Q: The target is a biotin/lipoyl-binding protein from Shewanella, possibly a single domain of it: MAEQVEVKIPGSVWKVLVEVGDKVEAGDVLFILEVMKTEVPHEAPIAGEITKIFIGEGSIVDAQDPAIEIS

The starting binder is a nanobody, numbered sequentially along its chain: QVQLVESGGGLVQAGGSLRLSCAASGSYDKFIEGGWYRQAPGKQRELVATITDASRTDYADSVKGRFTISRDNAKNTVYLQMNSLKPEDTAVYYCRHDLWGDGRVYDYWGQGTQVTVSS

How does it sit?

A: In CDR1, Lys30 and Ile32 touch target Val29, and Lys30 also pairs with target Glu43. In CDR2, Thr52 rests on target Leu17, Asp53 and Ala54 lie near target Asp28, and Arg56 forms salt bridges with target Glu19 and Asp22. In CDR3, Asp98 pairs with target Lys15, while Trp100, Gly103 and Val105 hydrogen-bond to target Glu39. All structures and binding changes here are computed, and none is confirmed by measurement.

Q: How does the variant with D53N and R56H stack up against this parent sequence?

A: It is predicted to fall behind. Asn53 removes a negative charge near target Asp28, but His56 probably cannot keep arginine's salt bridges. No reliable pose emerges to show how these effects balance.

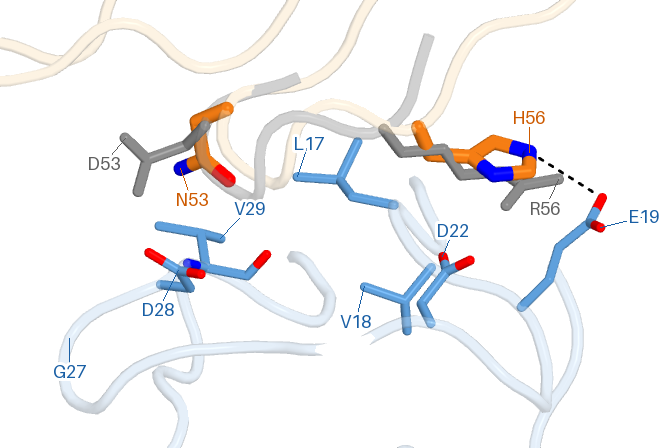
R56H and D53N near target Glu19, Asp22 and Asp28, with old side chains gray, new ones orange and target residues blue. Each close-up shows one of several predicted models, with close polar atoms joined by dashes; the description keeps to bonds found in a majority of the models.

Q: Would adopting D53N, R56H and G103A improve our hit?

A: No, the prediction is a setback. Binder Gly103 bonds to target Glu39 backbone to backbone, which alanine could also do. Adding it does not rescue the CDR2 pair, and the pose remains uncertain.

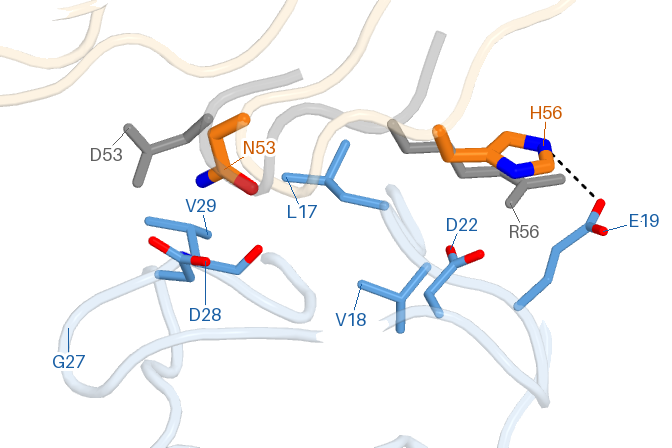
R56H and D53N with target Glu19, Asp22 and Val29.

Q: Does the nanobody bind better with I32Y and D53P?

A: No, it is expected to bind worse, with no dependable pose. Tyrosine may crowd the hydrophobic contact with target Val29 and Ile32, and proline cannot donate a hydrogen bond to the Val29 backbone.

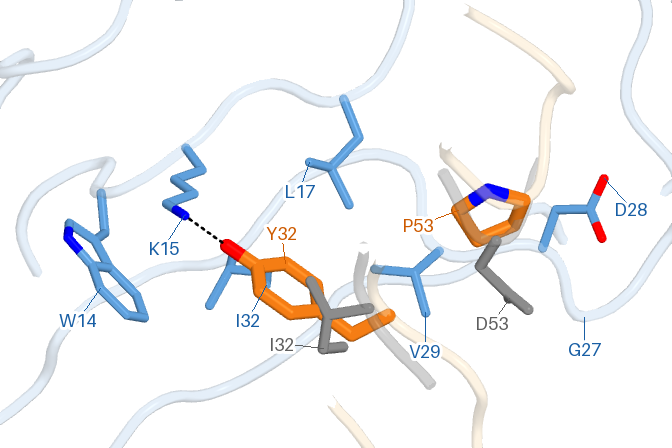
I32Y and D53P with target Asp28, Val29 and Ile32.

Q: What happens to binding with K30Y and I32L?

A: Predicted binding weakens. Tyr30 gives up the charge that pairs with target Glu43, and Leu32 reshapes the side chain facing target Val29 and Ile32. Without a settled pose, neither can be singled out.

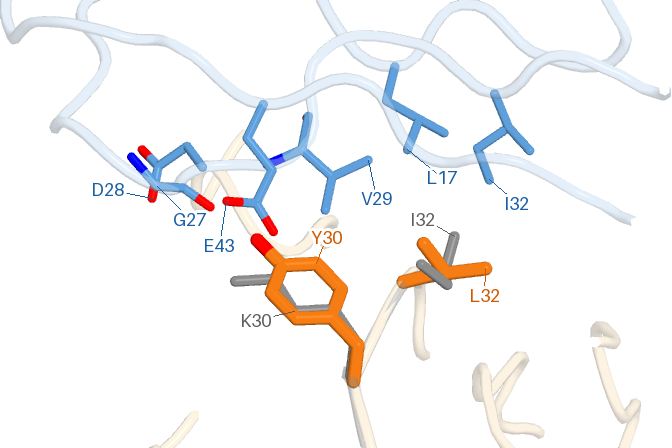
I32L and K30Y laid onto the earlier design's pose, with target Val29, Ile32 and Glu43.

Q: How do K30R and V105F affect the bound state?

A: It is predicted to be destabilised. Arg30 keeps its charge, while Phe105 may be too bulky for valine's place against target Trp14 and Glu39. That is an inference, as the placement is unresolved.

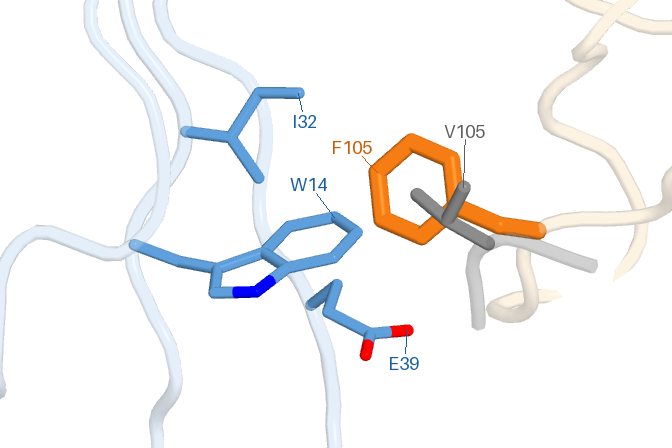
V105F with target Trp14, Ile32 and Glu39.

Q: Do D53N, R56H and G101S reduce affinity?

A: No, predicted affinity increases, and this becomes the parent sequence. Asn53 keeps its hydrogen bond to the target's Val29 backbone without the like-charge repulsion from Asp28. His56 trades salt bridges for a hydrogen bond to target Asp22. Binder Thr52 gains a bond to the target's Leu17 backbone, although CDR1 loses touch with target Gly27 and Val29.

Only G101S separates this from the first variant, so it makes the difference here. Ser101 has no lasting target contact to explain that, but it might restrain CDR3.

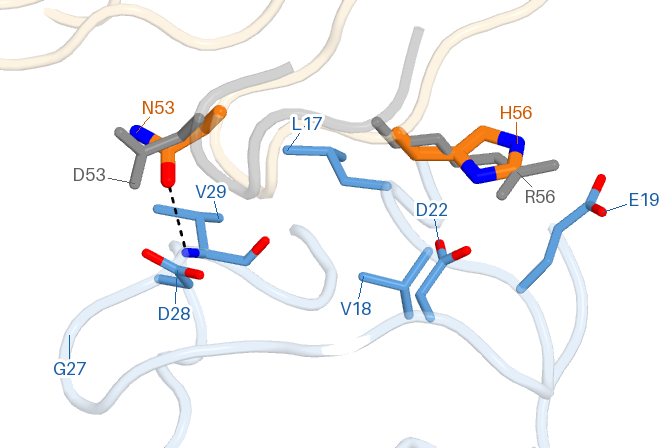
R56H and D53N with target Leu17, Glu19, Asp22 and Asp28.

Q: How does the variant with I32V and R104H compare with the new parent sequence?

A: It is predicted to be far behind, and its pose is unclear. Valine offers less surface to target Ile32, and histidine may not reach the target's Lys37 backbone, which binder Arg104 hydrogen-bonds to.

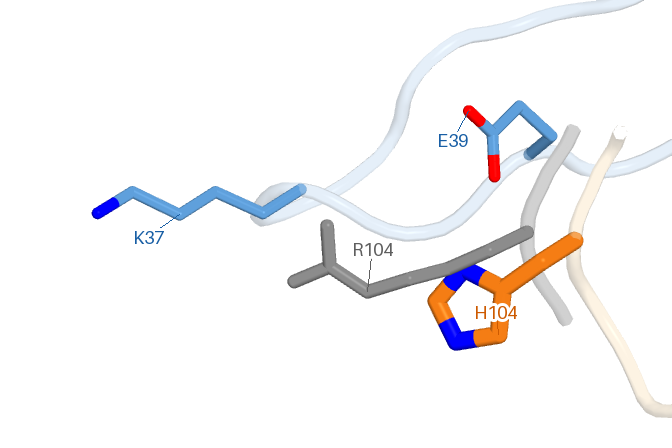
R104H with target Lys37 and Glu39.

Q: Would switching to N53R, A54Y and D98T be an improvement?

A: No, a large setback is predicted. Thr98 cannot form the salt bridge to target Lys15, and Arg53 and Tyr54 add bulk beside target Asp28 and Val29. No trustworthy pose shows which matters most.

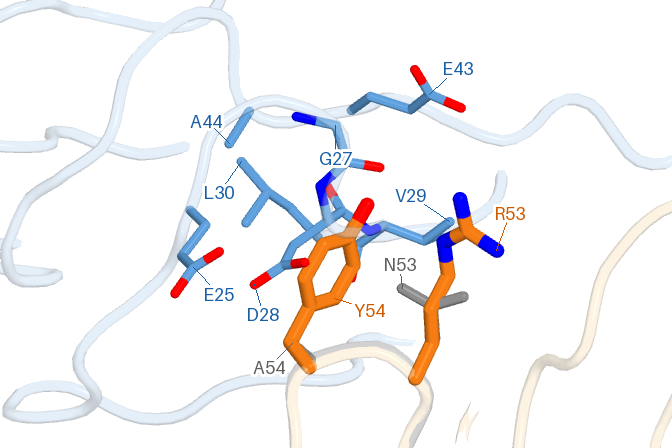
A54Y and N53R laid onto the earlier design's pose, with target Asp28 and Val29.

Q: Is binding better with D102E and G103A?

A: Yes, it is predicted to be better, and both carry forward. Ala103 keeps the backbone bond to target Glu39 and adds a methyl group against target Thr38. Binder position 102 stays out of steady contact. The added packing is a plausible reason, though this variant does not isolate it.

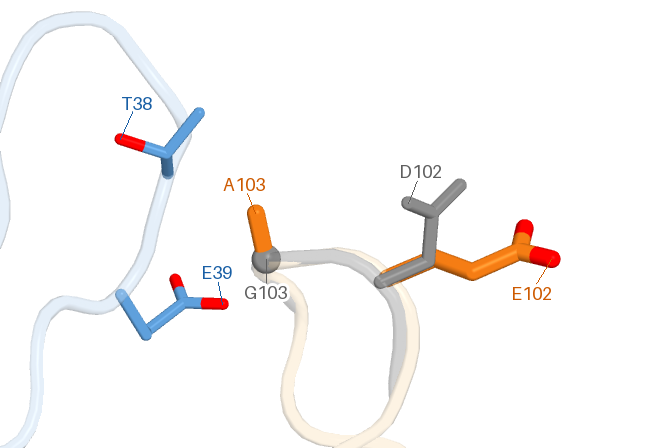
G103A and D102E with target Thr38 and Glu39.

Q: What happens if we go with R104K and V105N?

A: Modelled binding gets much weaker, with no convincing pose. Binder Arg104 now engages both the target's Lys37 backbone and Glu39, which lysine may not span. Asn105 may also pack less well than valine on target Trp14.

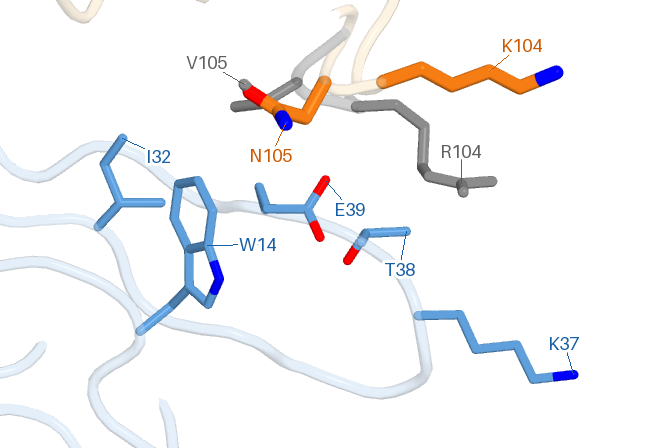
V105N and R104K laid onto the earlier design's pose, with target Trp14, Lys37 and Glu39.

Q: How would you characterise the impact of K30L and V105T on the bound state?

A: It is predicted to be stabilised, making this the parent sequence. Thr105, shaped like valine, stays against target Trp14 and keeps its backbone bond to target Glu39, exchanging packing on Glu39 for a further hydrogen bond. Leu30 still touches target Pro41 but loses the salt bridge to Glu43, which therefore seems dispensable. Their separate contributions are unknown.

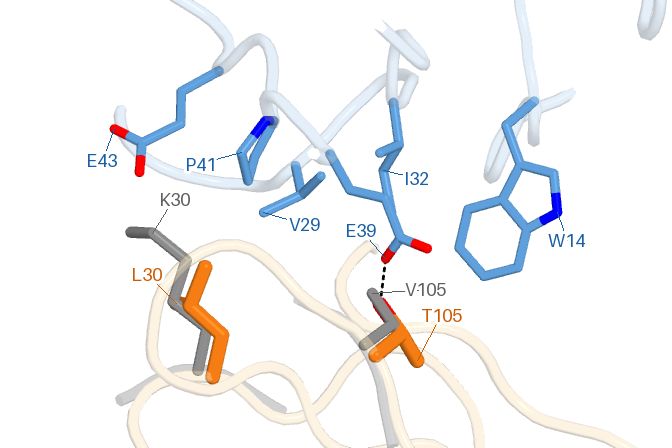
V105T and K30L with target Trp14, Glu39, Pro41 and Glu43.

Q: Do A54K and A103N lower affinity?

A: Yes, predicted affinity drops sharply, and the pose becomes uncertain. Lysine might complement target Asp28, but both replacements enlarge closely packed alanines, one against Asp28 and the other against target Thr38.

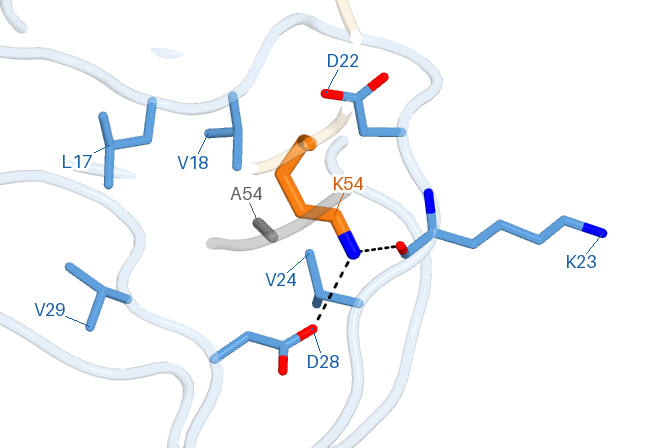
A54K with target Asp22, Asp28 and Val29.

Q: Where does the variant with A54V and A103N stand against the parent sequence?

A: Far behind in the prediction, again without a firm pose. A smaller, uncharged replacement beside target Asp28 does not help. The shared Asn103 could be responsible, or binder position 54 may accept little beyond alanine.

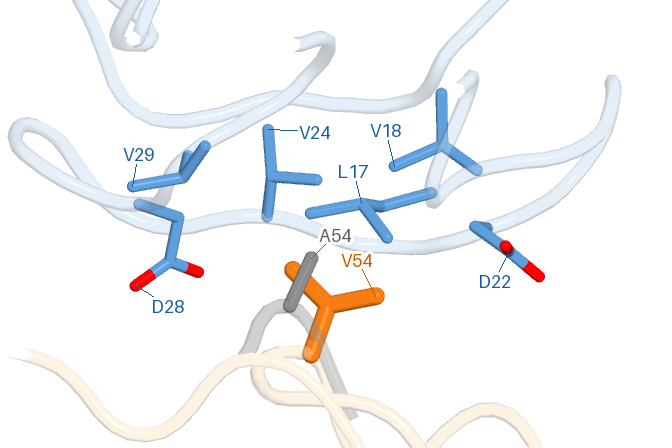
A54V with target Leu17, Asp28 and Val29.

Q: Would T52K, D98E and A103R improve the hit?

A: No, they are predicted to set it far back. Lys52 still touches target Leu17 but loses threonine's hydrogen bond to its backbone. Glu98 keeps the salt bridge to target Lys15, and Arg103 keeps alanine's contacts. Binder Arg96, however, now lies near Lys15. That repulsion and the lost bond may both contribute.

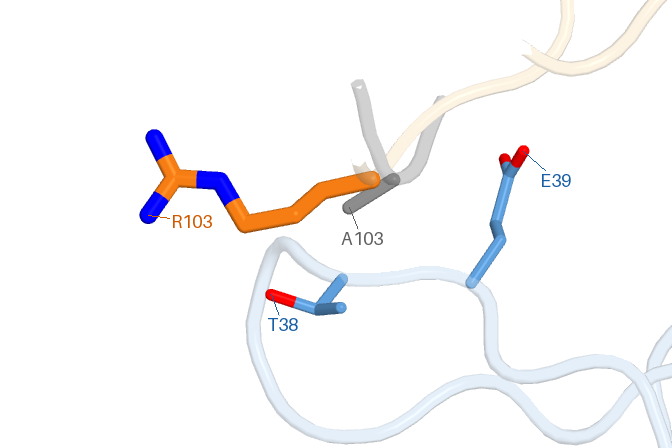
A103R with target Thr38 and Glu39.

Q: Does the nanobody bind better with A54N and H56K?

A: No, much worse binding is expected, with no secure pose. Binder His56 now hydrogen-bonds to target Glu19 and Asp22, and flexible lysine may not reproduce that geometry despite its charge. Asn54 may also crowd target Asp28.

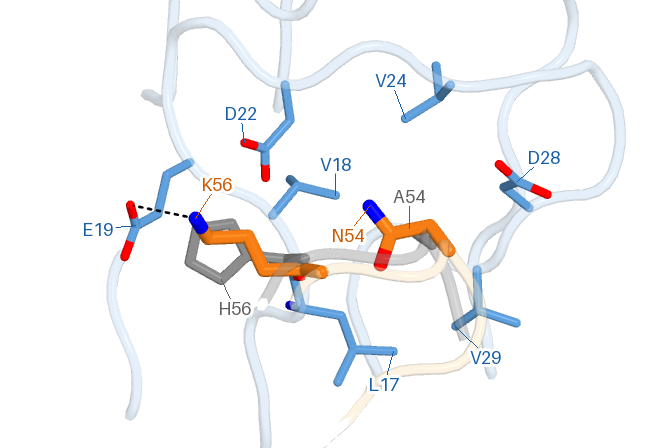
H56K and A54N with target Glu19, Asp22 and Asp28.

Q: What becomes of binding with N53M and H56F?

A: It is predicted to weaken greatly. The pose is unresolved, but both replacements remove polar side chains, probably costing the hydrogen bonds to the target's Val29 backbone, Glu19 and Asp22.

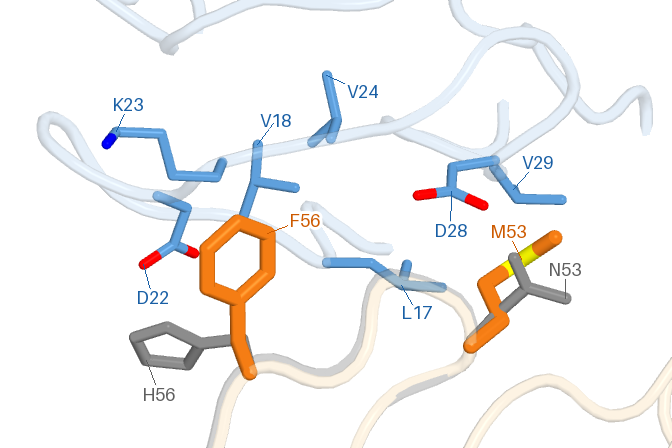
H56F and N53M laid onto the earlier design's pose, with target Asp22, Asp28 and Val29.

Q: Which design comes out best overall?

A: The one carrying K30L, D53N, R56H, G101S, D102E, G103A and V105T. It is predicted to bind far better than the start, with moderate confidence in its interface.

Its sequence is: QVQLVESGGGLVQAGGSLRLSCAASGSYDLFIEGGWYRQAPGKQRELVATITNASHTDYADSVKGRFTISRDNAKNTVYLQMNSLKPEDTAVYYCRHDLWSEARTYDYWGQGTQVTVSS

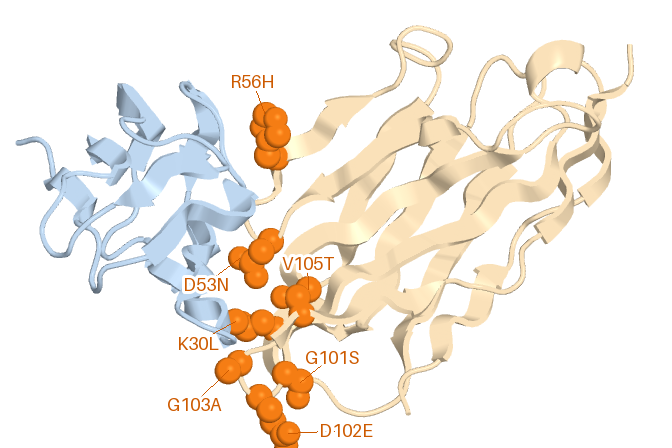
The final complex, with the target pale blue, the binder pale orange and side chains that differ from the start as orange spheres.

Q: What does this target want from a binder?

A: The predictions favor compact side chains and well-placed hydrogen bonds. In CDR3, that means Trp100, Ala103 and Thr105 bonding to target Glu39 while packing on target Pro41, Thr38 and Trp14, respectively, with serine at binder position 101. Target Lys15 is met by acids, the binder's Glu33 and Asp98.

In CDR2, they favor Thr52 and neutral Asn53 bonding to the target backbone at Leu17 and Val29, small Ala54 against target Asp28, and His56 bonding to target Glu19 and Asp22. In CDR1, aliphatic Leu30 and Ile32 cover target Pro41, Leu17 and Ile32.

They weigh against enlarging the binder's Ala54 or Ala103, replacing its Ile32 or Arg104, stripping polarity from positions 53 and 56, or bringing positive charge near target Lys15. Because the replacements come in groups, these cautions are firmer for the combinations than for any single position.